The target is S-adenosylmethionine tRNA ribosyltransferase from Micrococcales.

Target sequence: MSDDTQQTPAAPHSKVDDASIAATIIDLLSQRADTSSICPSDAARAVGGDHWRDLMDDTRRVARRLVAEGRVQITQGGEVVDPTEARGPIRIRWARED

Starting binder: QNEYSEEVIEYIKTYKKEFETDLSRVIGKVDSKKYEKLREKFEKRAEELERALKSGKYSKKAIQKLLDEFIKAADKLIDYLESLQ

Predicted starting complex, target first:
Amino acid sequence: MSDDTQQTPAAPHSKVDDASIAATIIDLLSQRADTSSICPSDAARAVGGDHWRDLMDDTRRVARRLVAEGRVQITQGGEVVDPTEARGPIRIRWARED
Amino acid sequence: QNEYSEEVIEYIKTYKKEFETDLSRVIGKVDSKKYEKLREKFEKRAEELERALKSGKYSKKAIQKLLDEFIKAADKLIDYLESLQ
């Protein structure tokens, strides 16, 4: 009965491009301490609001591109991993030496 | 459910390892009351999810809901610990 109290999105989220996702990842990391990380859903929510789940595959793909560009690293269990080998939850952090 | 259950177990293990790594970096900086609340929630959600997996009585959808709650609790704890680094 009350399931339609959620507002319908005004614009299709499919117009979100990779550049917007990448900029959002960088902006979120810039707002935090240099040692902090984010998860992909943080970026997807910032870009897509309530449609964030639909952006998760794109967000993970963009994060992998940023790794290839040397901008960020992907971690699991507190350790940097090869993004193509990662299974399960990841976090995204600035590329750095520990 | 065997493949899915193994995936969920790996999520739990990865988050536990992340927690231990992050905690070791900031052990002297935690506010013990805030830390205890966050850790307690994380551990409770992990136990609930592990118990549900072991029971074999939960649908994939029900396990996914429990996993989402575990991830939420884990992310809050990890975010706190990282804020102290």

Each effect is judged from a predicted interface, so structures and outcomes alike are computed rather than measured.

Problem: In the binder, Y11 on helix 1 rests against target G88 and P89, while D75 on helix 3 forms a salt bridge with target R91. What do Y11→D and D75→F do together?

Solution: The variant ranks worse than the start and cannot be placed reliably. Lost packing, lost charge pairing or both could be responsible.

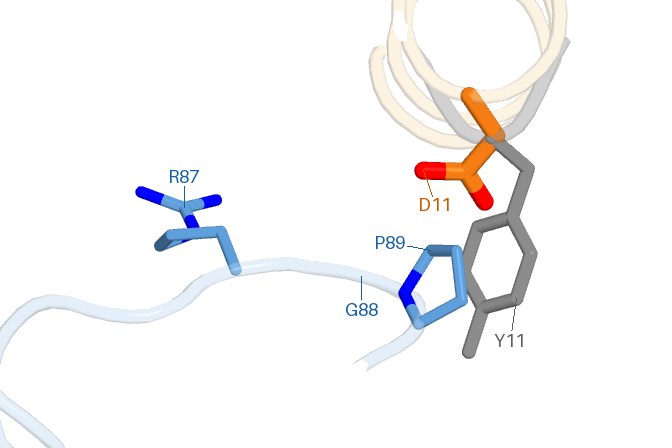
Y11→D overlaid on the earlier pose near target G88 and P89, with the old side chain gray, the new orange and target residues blue. Throughout, dashed lines are the polar contacts of just the one model drawn; the description keeps to bonds found in a majority of the models.

Problem: What if Y11→D comes alone, replacing the ring that meets target G88 and P89?

Solution: It is predicted to weaken binding, again with an uncertain pose. A short, charged side chain probably suits proline's nonpolar ring poorly.

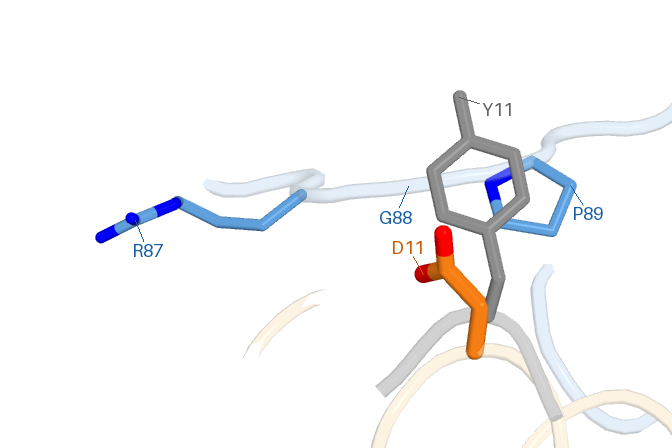
Y11→D on the earlier pose, beside target R87, G88 and P89.

Problem: Binder S83, on helix 3, has no consistent target contact. Does S83→E matter?

Solution: The predicted effect is strongly positive, and this variant becomes the running best. The glutamate only grazes target loop residues T35 and S36, too little to explain the gain.

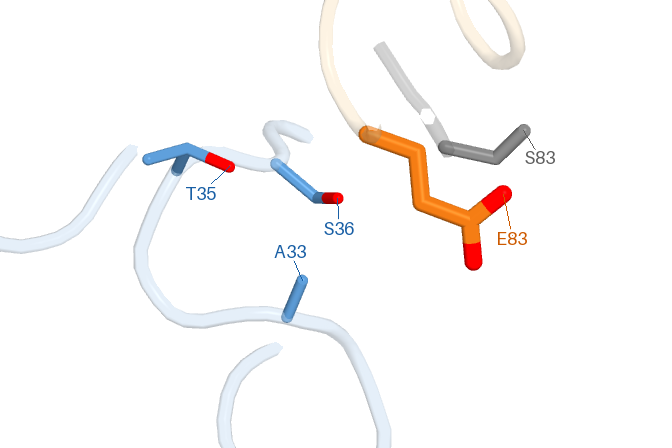
S83→E near target A33, T35 and S36.

Problem: On binder helix 1, T14 touches target P89, while E18 touches target G77 and hydrogen-bonds to the G78 backbone. How do T14→I and E18→S fare?

Solution: The pair ranks far better and joins the running best. I14 lies against target Q76 and P89, S18 hydrogen-bonds to the target's G77 backbone, and binder E82 stops packing against target S36. Isoleucine may suit the proline, and serine the exposed glycine backbone, but neither mutation is tested alone.

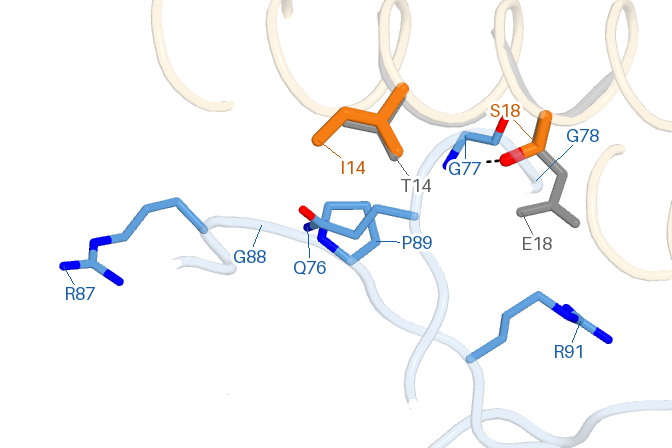
T14→I and E18→S with target Q76, G77, G78 and P89.

Problem: The binder ends in a loop, where Q85 leans on target T35. What follows from Q85→S?

Solution: Binding is predicted to weaken sharply, and no dependable pose emerges. Serine may be too short to keep that contact.

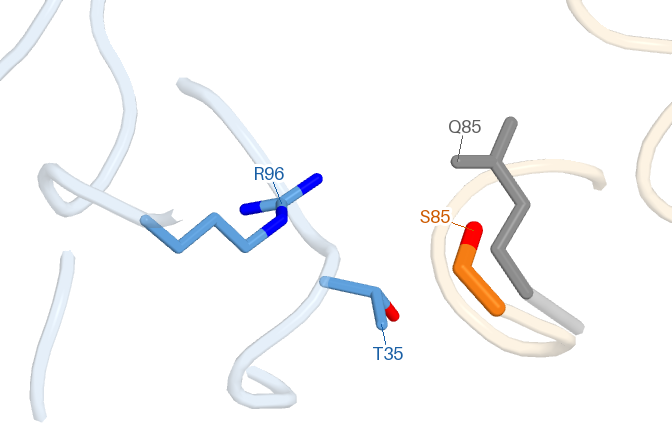
Q85→S on the earlier pose, near target T35 and R96.

Problem: Binder D79, on helix 3, forms salt bridges with target R32 and R91. What does D79→L do?

Solution: It is computed to be highly unfavorable. Leucine still touches R32, but both bridges vanish, and binder D75 now sits near the like-charged target D42. Poorer charge matching is the likely cost.

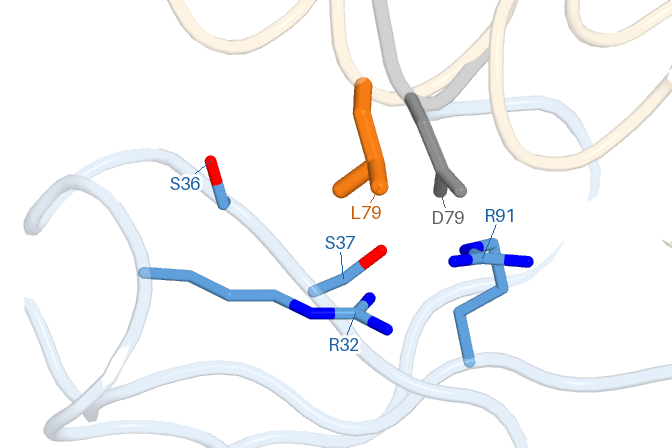
D79→L with target R32 and R91.

Problem: From binder helix 1, R25 pairs with target E79 and hydrogen-bonds to the target's G78 backbone. How does R25→N compare?

Solution: This variant ranks far worse than the running best, and its placement is uncertain. Asparagine presumably lacks the reach and charge those contacts need.

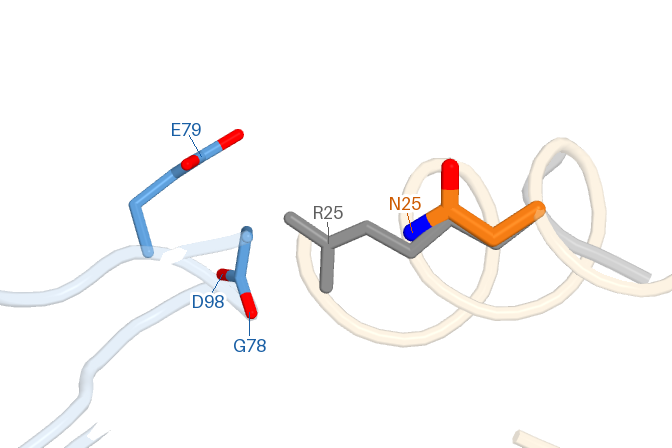
R25→N on the earlier pose, beside target G78 and E79.

Problem: Suppose Q85→V puts a branched, nonpolar residue where the binder's glutamine meets target T35. What happens?

Solution: The predicted effect is strongly negative, with no reliable pose. Like serine, valine is shorter than glutamine and has no side-chain amide, so either feature may matter.

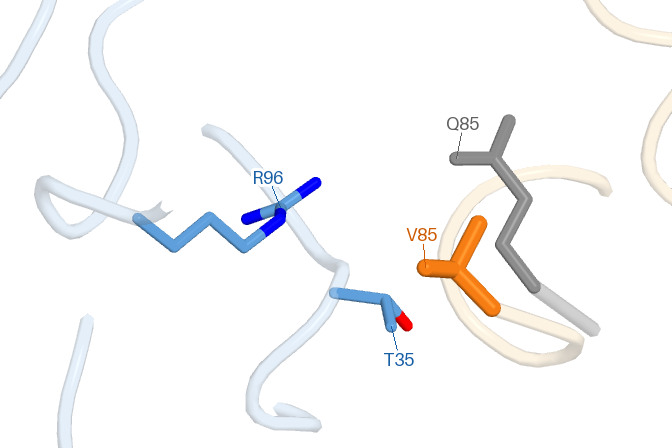
Q85→V on the earlier pose, near target T35 and R96.

Problem: Binder D75 and D79 both pair with target R91, and D79 also with target R32. What comes of D75→F with D79→N?

Solution: Together they are predicted to weaken binding greatly, leaving the pose unresolved. Removing two negative charges opposite arginines is a plausible cause, though each mutation's share is unknown.

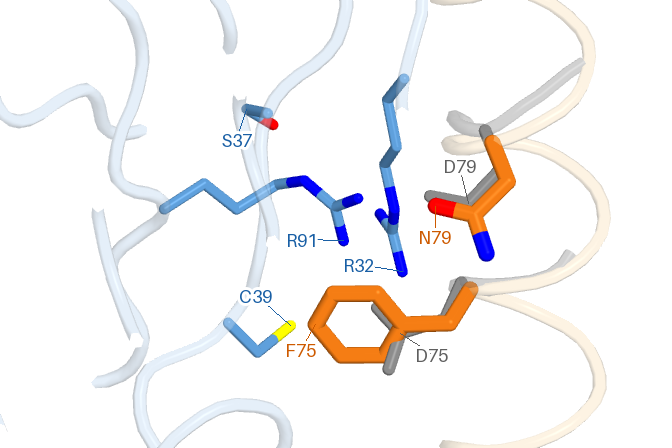
D75→F and D79→N on the earlier pose, with target R32 and R91.

Problem: Binder T21, on helix 1, hydrogen-bonds to the target's G77 backbone and touches G78. Binder E82, on helix 3, hydrogen-bonds to target T35 and S37 and pairs with R91. What about T21→I with E82→K?

Solution: The variant ranks far worse and finds no convincing placement. Isoleucine lacks threonine's hydroxyl, and lysine may repel R91, so either could contribute.

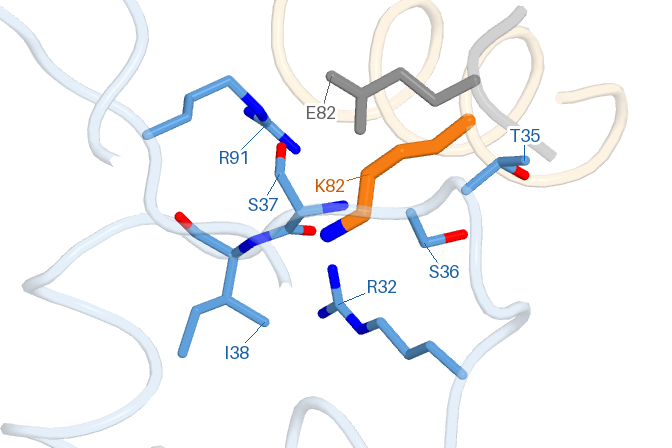
E82→K on the earlier pose, among target T35, S37 and R91.

Problem: Binder D22, on helix 1, only brushes target G78. What is the effect of D22→N?

Solution: It is computed to be favorable and is carried into the running best. N22 remains at the fringe of G78, while binder S18 loses its hydrogen bond to target G77. These contacts do not account for the improvement.

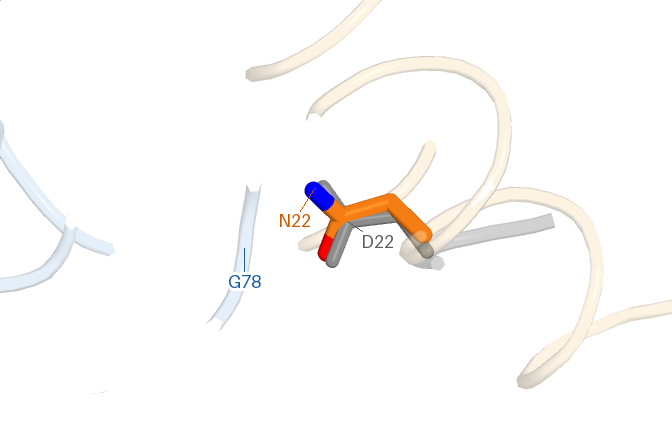
D22→N beside target G78.

Problem: Binder Y15, on helix 1, sits against target P89, and binder E82 engages target T35, S37 and R91. Where does Y15→M with E82→S rank?

Solution: It ranks far worse, without a trustworthy pose. The cost could come from losing the aromatic ring, the carboxylate or both.

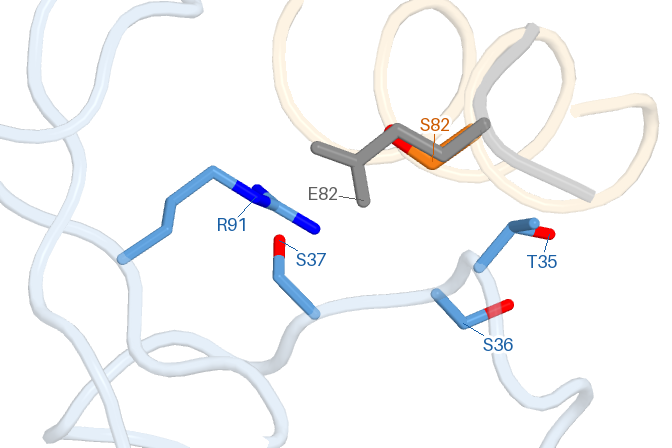
E82→S on the earlier pose, with target T35, S37 and R91.

Problem: The side chain of binder E82 links target S37 and R91. What does E82→H do on its own?

Solution: Predicted binding weakens greatly, and the pose is in doubt. Histidine can form hydrogen bonds, but probably cannot replace a negative charge beside arginine.

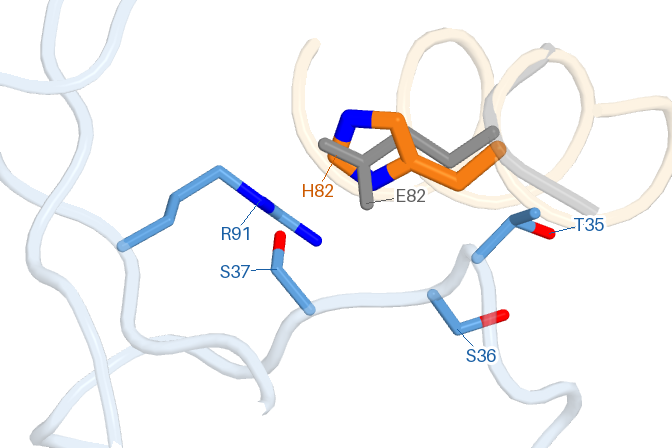
E82→H on the earlier pose, near target S37 and R91.

Problem: On binder helix 1, K17 lies against target G77, and T21 hydrogen-bonds to that glycine's backbone. How do K17→S and T21→L fare?

Solution: The combination is computed to be very unfavorable and cannot be placed with confidence. Serine may offer too little packing, or leucine may suit the polar backbone poorly.

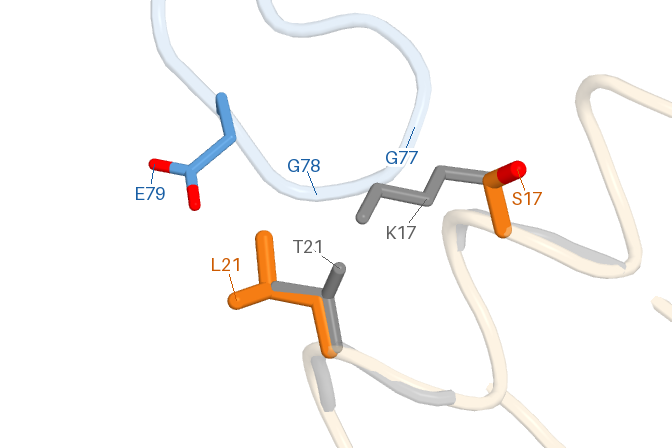
K17→S and T21→L on the earlier pose, along target G77, G78 and E79.

Problem: And if binder K17, resting on target G77, instead undergoes K17→R?

Solution: The predicted effect is about neutral, so the running best keeps lysine. Arginine touches the same glycine, suggesting that either long, basic side chain serves.

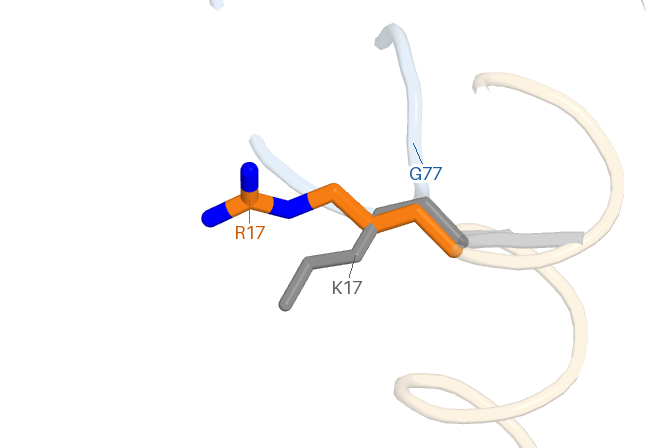
K17→R beside target G77.

Problem: E82→L places a nonpolar side chain where the binder meets target T35, S37 and R91. What results?

Solution: A large weakening of binding is predicted, with no settled pose. Leucine's side chain can neither hydrogen-bond to S37 nor pair with R91, which likely explains it.

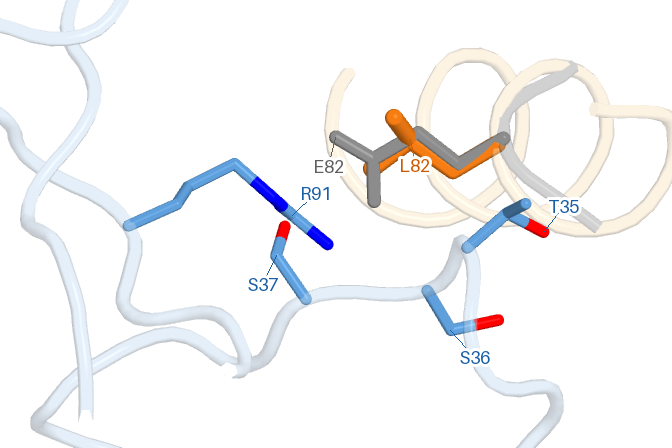
E82→L on the earlier pose, with target T35, S37 and R91.

Problem: Binder Y11 contacts target P89, while binder T21 hydrogen-bonds to target G77 and touches G78. What do Y11→I and T21→Q bring?

Solution: The variant ranks about the same and is not kept. I11 still meets P89, but Q21 only skims target G77 to E79. Binder K17 gains a salt bridge to target E79 as binder R25 loses its own. Binder I14 leaves P89, and binder D68 loses its bridge to target R53. Retained nonpolar packing and the new bridge may offset the losses.

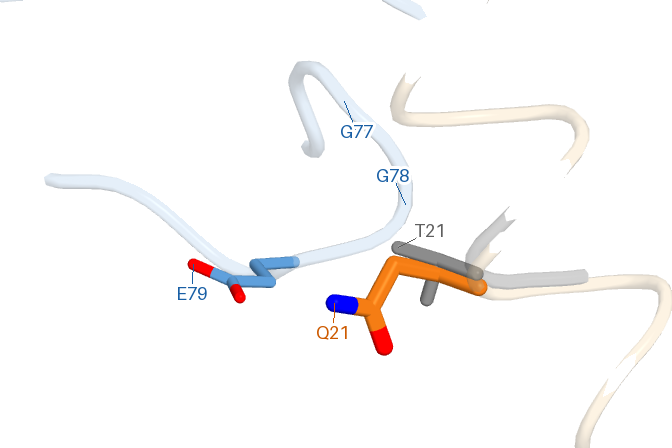
T21→Q near target G77, G78 and E79.

Problem: Binder S18 touches target G77, and binder R25 holds target G78 and E79. How does S18→Q with R25→T turn out?

Solution: The predicted effect is strongly negative. Q18 hydrogen-bonds to both glycine backbones, and binder Y11 and E82 gain contacts with target G88 and S36 respectively, but T25 has no lasting partner. Losing arginine probably outweighs these additions, consistent with R25→N.

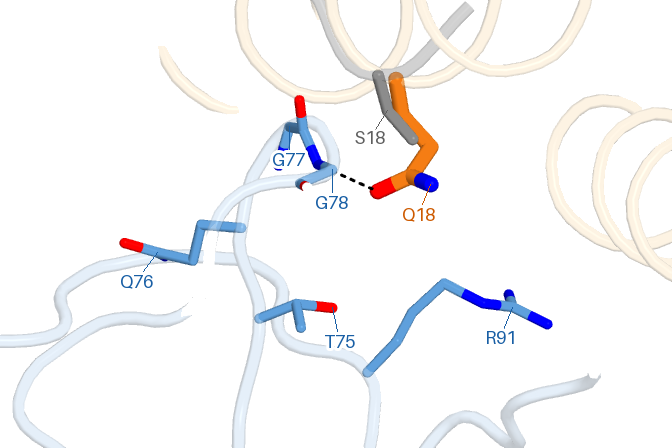
S18→Q with target Q76, G77 and G78.

Problem: E82→Y offers a ring and a hydroxyl where the binder's glutamate meets target T35, S37 and R91. How does it compare?

Solution: It ranks far worse, and its position on the target is unclear. As with the other replacements here, the missing carboxylate is the likely reason.

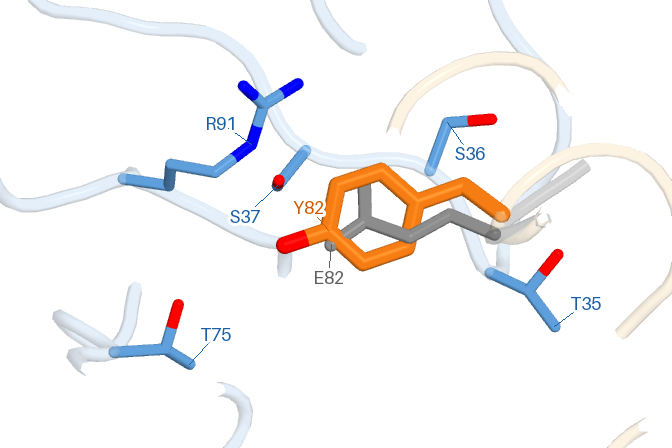
E82→Y on the earlier pose, near target T35, S37 and R91.

The overall best design carries T14→I, E18→S, D22→N and S83→E. It ranks far better than the start, and its interface is predicted with confidence.

Final binder: QNEYSEEVIEYIKIYKKSFETNLSRVIGKVDSKKYEKLREKFEKRAEELERALKSGKYSKKAIQKLLDEFIKAADKLIDYLEELQ

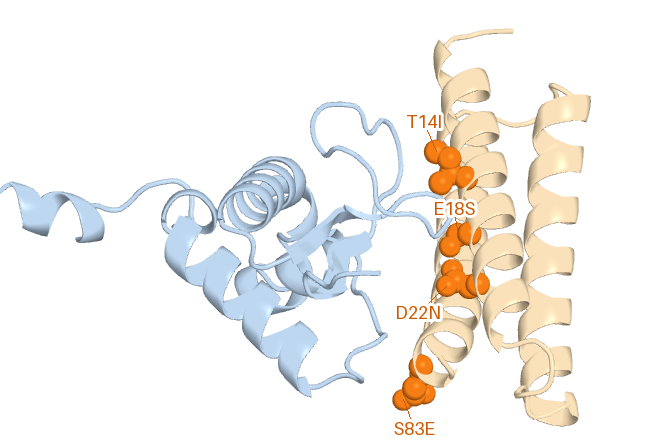
The whole final complex, with the target pale blue, the binder pale orange and side chains that differ from the start as orange spheres.

What, then, does this target want? The predictions favor an acidic face on binder helix 3, with D75, D79 and E82 around target R91, binder I78 packed against that arginine, and binder D68 opposite target R53. Glutamate at binder position 82 has the most support, probably because it joins charge pairing to hydrogen bonds with target S37. Nearby, the binder does best with Q85 against target T35.

On helix 1, the predictions favor nonpolar or aromatic side chains at binder positions 11, 14 and 15, around target P89. Along target G77 to E79, they favor lysine or arginine at binder position 17 and arginine at 25. Serine at 18 and a polar residue at 21 also fit, though the evidence there, as at 14 and 15, comes only from paired mutations. Binder N22 and E83 are favored for reasons their slight contacts leave open.

The changes to avoid, by these predictions, are placing aspartate at binder position 11, shortening the binder's R25 or Q85, and removing the acids that face target R91.